# Editing a nanobody against a restriction endonuclease

The binder covers a patch of strands, helices and loops on a restriction endonuclease from Pseudomonadota, where aromatic and aliphatic side chains lie among charged ones. All structures and changes in binding described here are computed, not measured.

Target: MVRPMYEAQADRNNEQRVTELLAERGYSLDKLPMSFGLDVAITDDFEEKIVAFAEIKARTFEMNKYPTAMINLHKVIRAHDISACTGLPTYFIVLYLDALVRINFASEFEVKMGGRSDRGDPQDRDVCAFYPIEGFTVVSQF

Starting nanobody: QVQLVESGGGLVQPGRSLRLSCAASGYTLSDKAIAWYRQAPGKQRELVASINGDGITYYADSVKGRFTISRDNGKNTVYLQMNSLKPEDTAVYYCNVWFLDYWGQGTQVTVSS

A model of the two together, with the target as the first chain:
Amino acid sequence: MVRPMYEAQADRNNEQRVTELLAERGYSLDKLPMSFGLDVAITDDFEEKIVAFAEIKARTFEMNKYPTAMINLHKVIRAHDISACTGLPTYFIVLYLDALVRINFASEFEVKMGGRSDRGDPQDRDVCAFYPIEGFTVVSQF
Amino acid sequence: QVQLVESGGGLVQPGRSLRLSCAASGYTLSDKAIAWYRQAPGKQRELVASINGDGITYYADSVKGRFTISRDNGKNTVYLQMNSLKPEDTAVYYCNVWFLDYWGQGTQVTVSS
Repeated sequence: MVRPMYEAQADRNNEQRVTELLAERGYSLDKLPMSFGLDVAITDDFEEKIVAFAEIKARTFEMNKYPTAMINLHKVIRAHDISACTGLPTYFIVLYLDALVRINFASEFEVKMGGRSDRGDPQDRDVCAFYPIEGFTVVSQF
Repeated sequence: QVQLVESGGGLVQPGRSLRLSCAASGYTLSDKAIAWYRQAPGKQRELVASINGDGITYYADSVKGRFTISRDNGKNTVYLQMNSLKPEDTAVYYCNVWFLDYWGQGTQVTVSS
């Protein structure tokens, strides 16, 4: 009970922080239904048009702790489908303790088994994409 | 098709000024959010300044009060006026339109006594 509530609140707080940081740069975020497969649409405030879609992840560590940023491959596949259908880019956005960064999902990545191993449950493992940190663009530094 | 060409870099002494230019071809910069980034050797690109379509600006803390971003839509060009330059401003400078994945060769700025 408590875990789902805290997880939902943490997600809203992180999305609000990203929303505020992008608003300073002239972009608005709209939360999408879970069935869409990515978290948000990104709108250029001046043109009032959707210019991208994105998945947002938050980390409890600094950007350069690991050489890559990991995301489940299912998200990458979905992002590519959305780009193919819409002609719009899709971004993997990561909120680190020291930076907000983004990379286009179409960028090069390595495919490996990954996932949570802190519980020792084989079902928590999944096929993941690993994006090199050097490929990310910094949106904001803290 | 799209090209963003940075220019105006050079070698200068600390405390001096430079003005960088970002000229676009195959793409209209007017009313776009555009940003300047810089990358020092062995470091990641970092955001320096941005200007949105409404003319609202953002500056990284390290350059606030020293750098000014501006736009001339008639020339399809965005500028970065860099005053009071410091050695830590030494980097290759790039302009970029957010959510357009194009990076030019950049322009080198070197601040050294």

Numbering is sequential along each chain, not by an antibody scheme. Each variant is compared with the parent sequence, the best design so far.

## D54E/D101L

Problem: Binder Asp54 (CDR2) rests against target Phe46, while Asp101 (CDR3) forms a salt bridge with target Arg102 and a hydrogen bond with Asn104. What follows from lengthening the first and making the second nonpolar?

Solution: The variant is predicted to bind worse, with no reliable pose. Leucine cannot make those polar bonds, though either edit could be responsible.

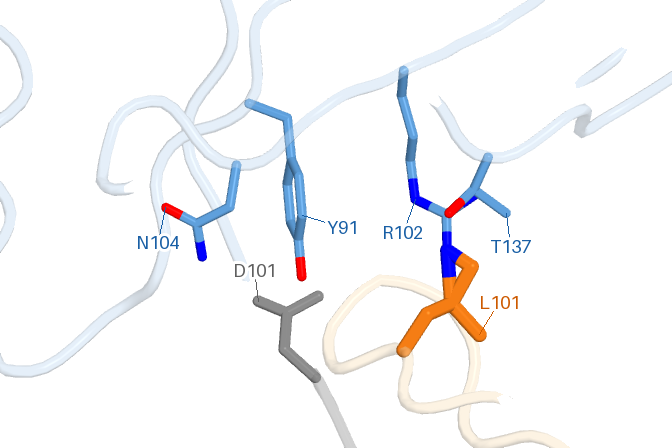
D101L near target Arg102 and Asn104, with the old side chain gray, the new one orange and target residues blue. The close-ups each come from a single predicted structure, whose polar contacts are dashed; the text counts only contacts that most of the models share.

## D31G/W98D

Problem: Binder Asp31 (CDR1) contacts target Phe46, and Trp98 (CDR3) lies against target Arg25 and Tyr27. How do smaller residues fare?

Solution: Predicted affinity increases, and this becomes the parent sequence. Asp98 pairs with target Arg25, and its backbone hydrogen-bonds to Tyr27. Gly31 only grazes Phe46, and binder Asp101 loses its salt bridge. A small acid plausibly suits the arginine, but neither edit is isolated.

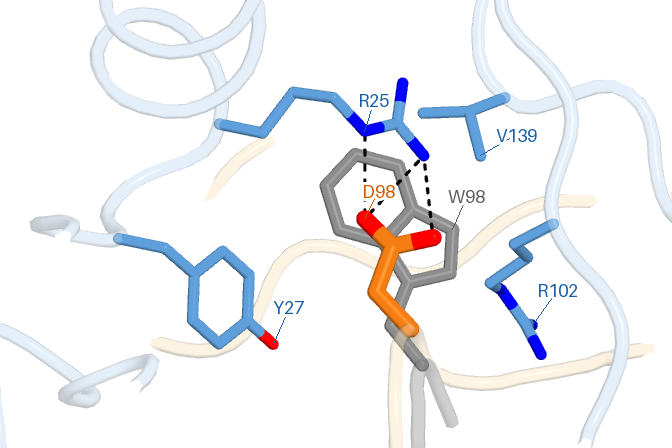
W98D beside target Arg25 and Tyr27.

## S50D/F99L

Problem: Binder Ser50 (CDR2) brushes target Arg25. Phe99 (CDR3) nestles among target Leu22, Tyr27, Ile42, Ala52, Tyr91 and Arg102. What do aspartate and leucine do here?

Solution: The pair underperforms in silico. Asp50 gains a salt bridge to Arg25, but Leu99 packs against only Tyr27 and Ile42, keeping the backbone bond to Tyr91. An underfilled pocket probably outweighs the new charge pair.

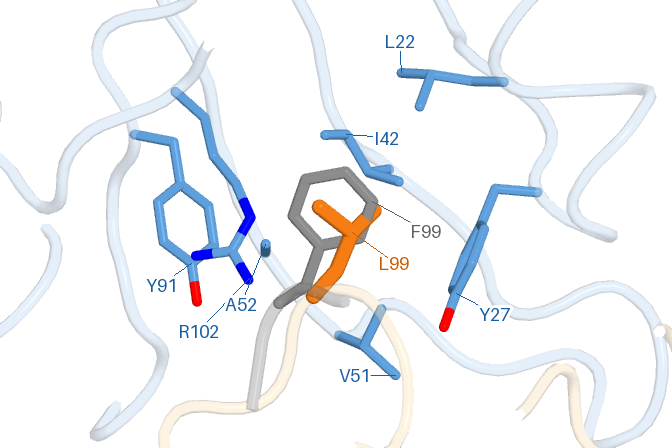
F99L among target Tyr27, Ile42 and Tyr91.

## N96V/F99G

Problem: Binder Asn96 (CDR3) hydrogen-bonds to target Arg102, and Phe99 fills its pocket. Can valine and glycine stand in?

Solution: By the model, the variant is far less likely to bind, and no dependable pose emerges. Losing both the ring and a polar bond probably removes too much support.

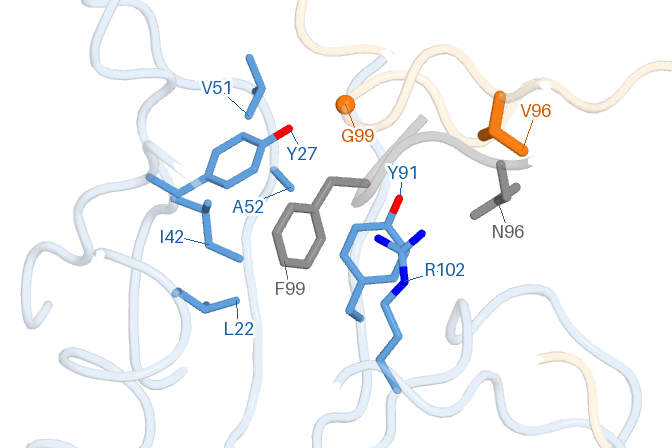
F99G and N96V, with target Tyr27, Tyr91 and Arg102.

## G31F/D98G

Problem: Binder Gly31 skims target Phe46, while Asp98 engages target Arg25 and Tyr27. What if one gains a ring and the other loses its side chain?

Solution: Predicted affinity is about unchanged, and the parent sequence stays. Phe31 packs against Phe46, Gly98 loses the salt bridge, and binder Gln44 gains contacts with target Phe136 and Val138. Gains may offset losses, or the bridge may matter little.

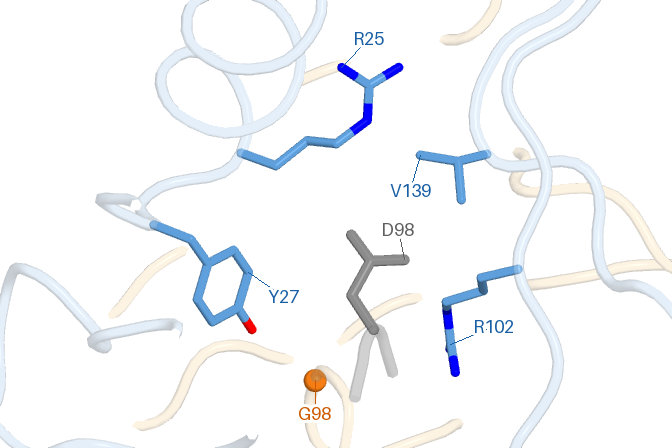
D98G near target Arg25 and Tyr27.

## N96Y/D98Y

Problem: Binder Asn96 and Asp98 bond to target Arg102 and Arg25, respectively. How do tyrosines at both positions compare?

Solution: They are predicted to bind far worse, without a trustworthy pose. Two large rings may crowd this stretch of CDR3.

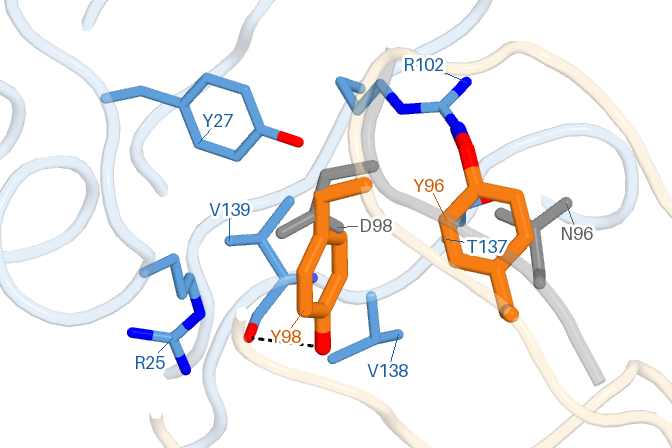
D98Y and N96Y near target Arg25, Tyr27 and Arg102.

## N96D/D98Q

Problem: With binder Asn96 facing target Arg102 and Asp98 facing target Arg25, what happens if the negative charge moves to position 96?

Solution: Predicted affinity decreases. Binder Asp96 and Asp101 both pair with Arg102, while Gln98 merely packs against target Tyr27. The added bridges apparently do not compensate for a longer, neutral residue at 98, though the edits are not separated.

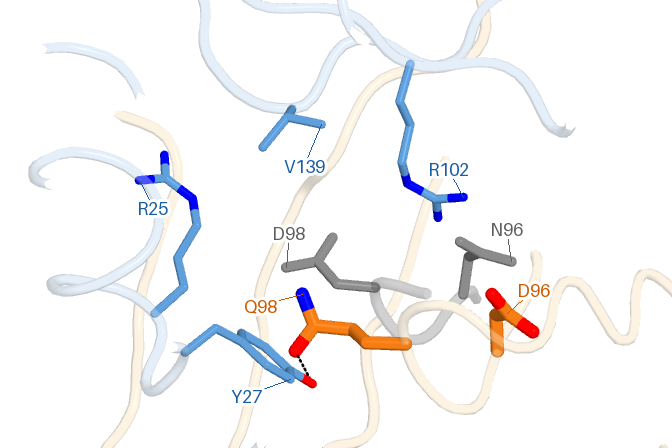
D98Q and N96D, with target Arg25, Tyr27 and Arg102.

## Y58R/F99L

Problem: Binder Tyr58 (CDR2) lightly touches target Gln141, and Phe99 occupies the pocket by target Tyr27 and Tyr91. What do arginine and leucine bring?

Solution: This variant is predicted to bind worse. Arg58 forms a salt bridge with target Glu24, but Leu99 again reaches less of the pocket. The lost packing is a likely cause, and removing Tyr58 may contribute.

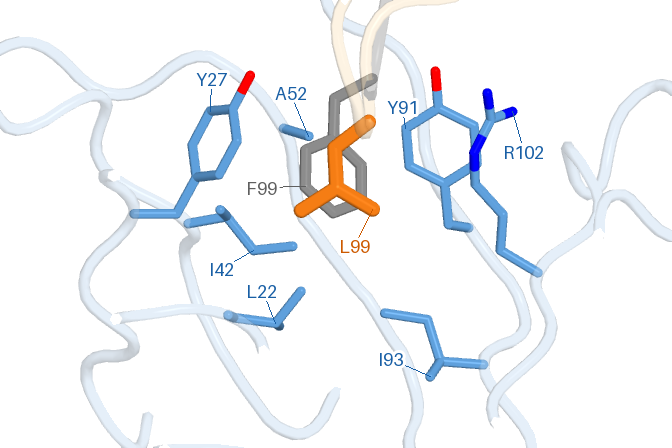
F99L with target Leu22, Tyr27, Ile42 and Tyr91.

## V97W

Problem: Binder Val97 (CDR3) has only glancing contact with target Tyr27 and Arg102. What does a much larger side chain do?

Solution: V97W outperforms in silico and becomes the parent sequence. Trp97 makes no lasting target contact, although binder Gln44 now meets target Val138. Direct contacts do not explain the gain; the ring might support the loop's shape.

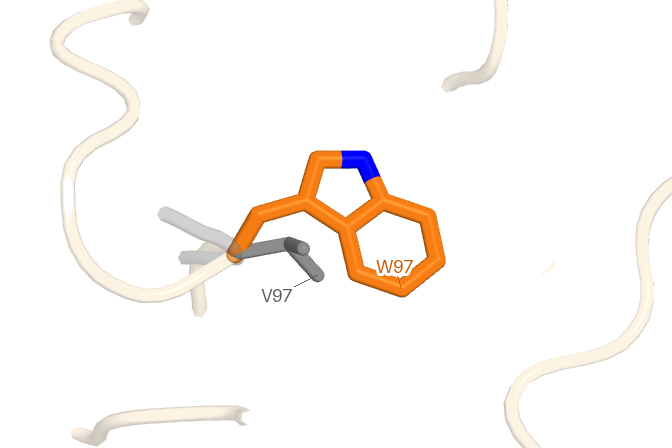
V97W, with the old binder laid onto the new pose and no target residue close enough to draw.

## Y58L

Problem: Binder Tyr58 now lies against target Arg25. Can leucine take its place?

Solution: Predicted affinity decreases sharply. Leu58 contacts target Glu24 instead. Despite new hydrogen bonds elsewhere, binder Gln44 loses target Val138 and binder Asp54 loses target Phe46. A flat aromatic ring probably suits the arginine better than a branched chain does.

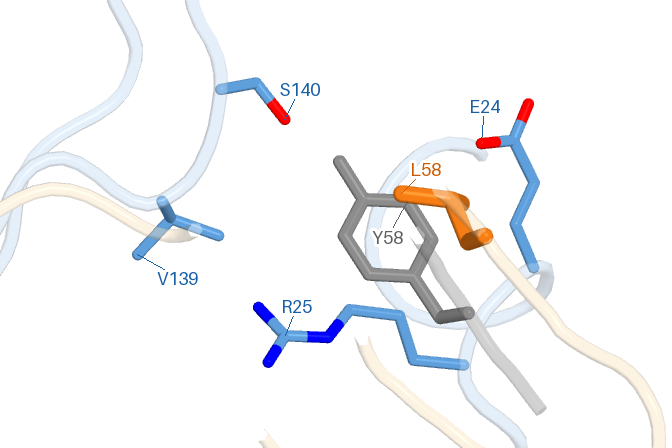
Y58L near target Glu24 and Arg25.

## G31I/I56S

Problem: Binder Gly31 grazes target Phe46 and Glu47, and Ile56 (CDR2) grazes target Glu24. What comes of enlarging one and shrinking the other?

Solution: The model makes this variant more likely to bind, and it becomes the parent sequence. Ile31 remains peripheral and Ser56 has no persistent contact. Binder Asn52 gains a hydrogen bond to the target Arg25 backbone, and Asp98 trades a salt bridge with target Arg102 for a backbone hydrogen bond. The benefit may be indirect and cannot be assigned to either edit.

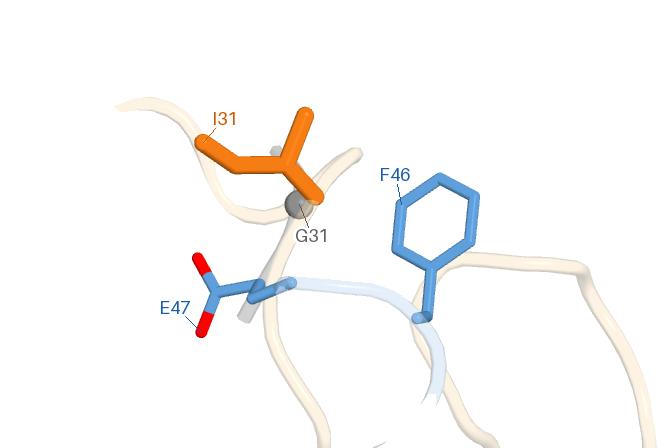
G31I beside target Phe46 and Glu47.

## D54I

Problem: Binder Asp54 sits against target Phe46. How does a hydrophobic residue fare beside that ring?

Solution: D54I underperforms in silico. Ile54 still contacts Phe46 and binder Asp101 gains a hydrogen bond to target Tyr91, but binder Asn52 loses its bond to target Arg25. A bulky, branched residue may fit the CDR2 turn poorly.

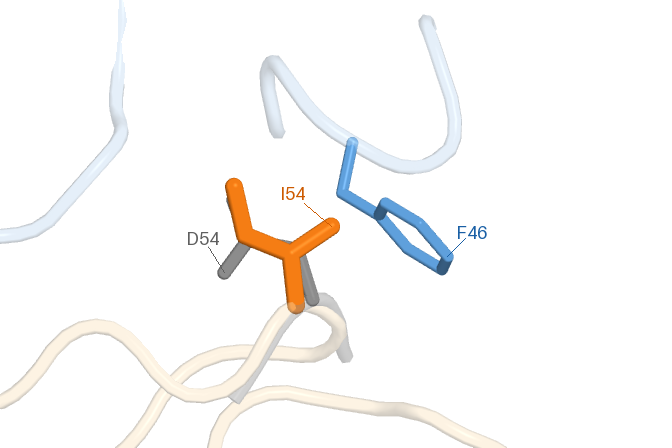
D54I next to target Phe46.

## D98Y

Problem: Binder Asp98 pairs with target Arg25 and hydrogen-bonds to Tyr27 and Arg102. What does tyrosine do on its own?

Solution: It is predicted to bind worse. Tyr98 packs against Arg25 and Tyr27 and hydrogen-bonds to Arg25, but the salt bridge disappears, as does binder Leu47's contact with that arginine. Since glycine was tolerated alongside G31F, bulk may matter as much as charge.

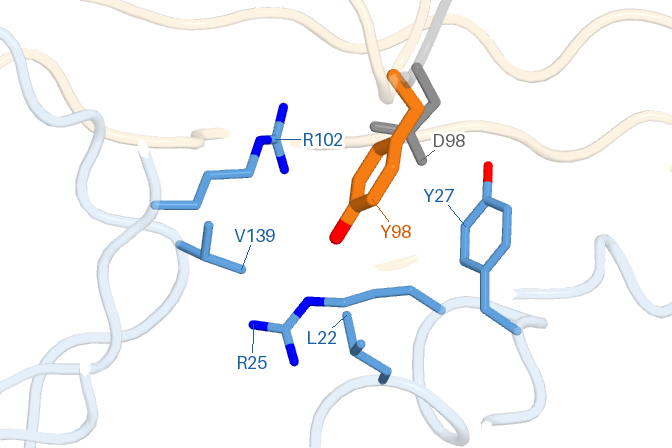
D98Y with target Arg25, Tyr27 and Arg102.

## G53M/Y58D

Problem: Binder Gly53 (CDR2) brushes target Phe46, while Tyr58 lies on target Arg25. What follows from methionine and aspartate?

Solution: Predicted affinity decreases greatly, and the pose shifts. Met53 meets target Arg25, Gly26 and Phe46, while Asp58 only grazes Gln141. Binder Lys32, Tyr37 and Arg45 lose their bonds to target Glu47, Arg102 and Val138, respectively. Added bulk, the missing ring or both may displace the nanobody.

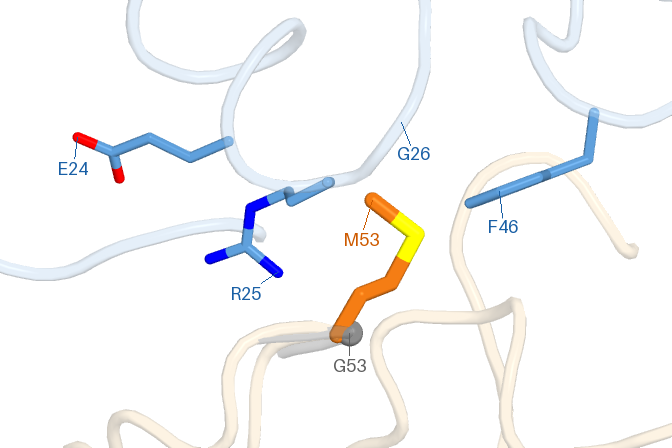
G53M near target Arg25, Gly26 and Phe46, with the old binder laid onto the new pose.

## G53L/Y58M

Problem: Again starting from binder Gly53 by target Phe46 and Tyr58 on target Arg25, how do two nonpolar replacements compare?

Solution: The variant is predicted to bind far worse, also in a shifted pose. Leu53 contacts Arg25, and Met58 scarcely reaches target Gln141. Binder Lys32 switches from target Glu47 to Asp44, and binder Tyr37 loses its bond to target Arg102. Removing Tyr58 was already costly alone, so position 53's share is uncertain.

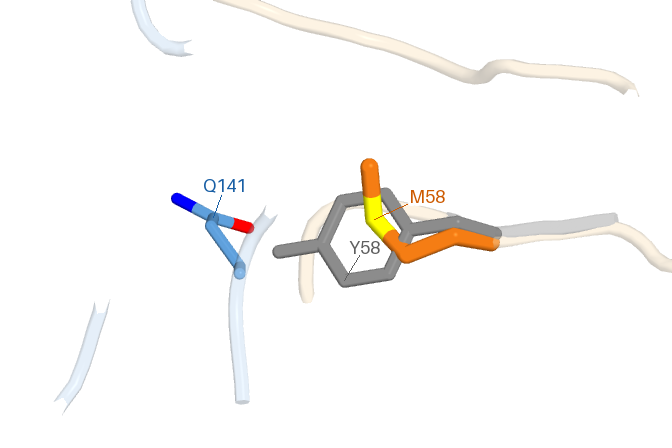
Y58M near target Gln141, with the old binder laid onto the new pose.

## D54G

Problem: Binder Asp54 contacts target Phe46. What happens with no side chain there?

Solution: The variant performs about equally in silico, so the parent sequence stays. Gly54 hardly touches Phe46, and binder Asn52 loses its bond to target Arg25, while binder Asp98 regains a salt bridge with target Arg102. The aspartate seems dispensable, which suggests that isoleucine's problem is its shape.

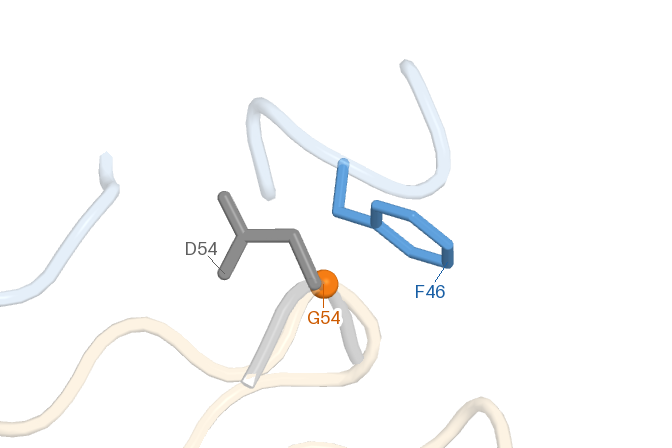
D54G beside target Phe46.

## What this target wants from a binder

The best design carries D31I/I56S/V97W/W98D. It is predicted to bind far better than the starting nanobody, with a confidently modelled interface.

Final nanobody: QVQLVESGGGLVQPGRSLRLSCAASGYTLSIKAIAWYRQAPGKQRELVASINGDGSTYYADSVKGRFTISRDNGKNTVYLQMNSLKPEDTAVYYCNWDFLDYWGQGTQVTVSS

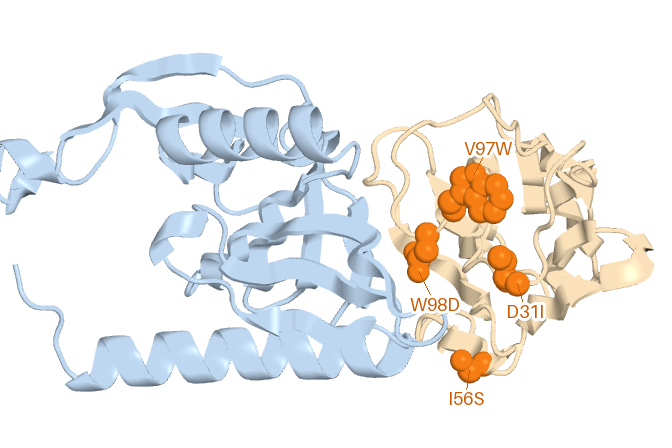
The final complex, with the target pale blue, the binder pale orange and side chains that differ from the start as orange spheres.

The predictions favor aromatic rings at two binder positions: Tyr58 against target Arg25, and Phe99 in the pocket around target Tyr27, Ile42 and Tyr91, although Phe99 is never edited alone. They favor a small residue at 98, with aspartate able to pair with target Arg25, and tryptophan at 97, for reasons the contacts leave open.

Around this core, binder Lys32 pairs with target Glu47 and binder Asp101 contacts target Tyr91 and Asn104. Framework residues Tyr37, Gln44, Arg45 and Leu47 lie along the target segment from Ile133 to Val139.

The predictions argue against bulk at binder positions 54 and 98 and, less certainly, against replacing Gly53 or Asn96. They also disfavor giving up the ring at 58 or 99, even when the variant gains a salt bridge.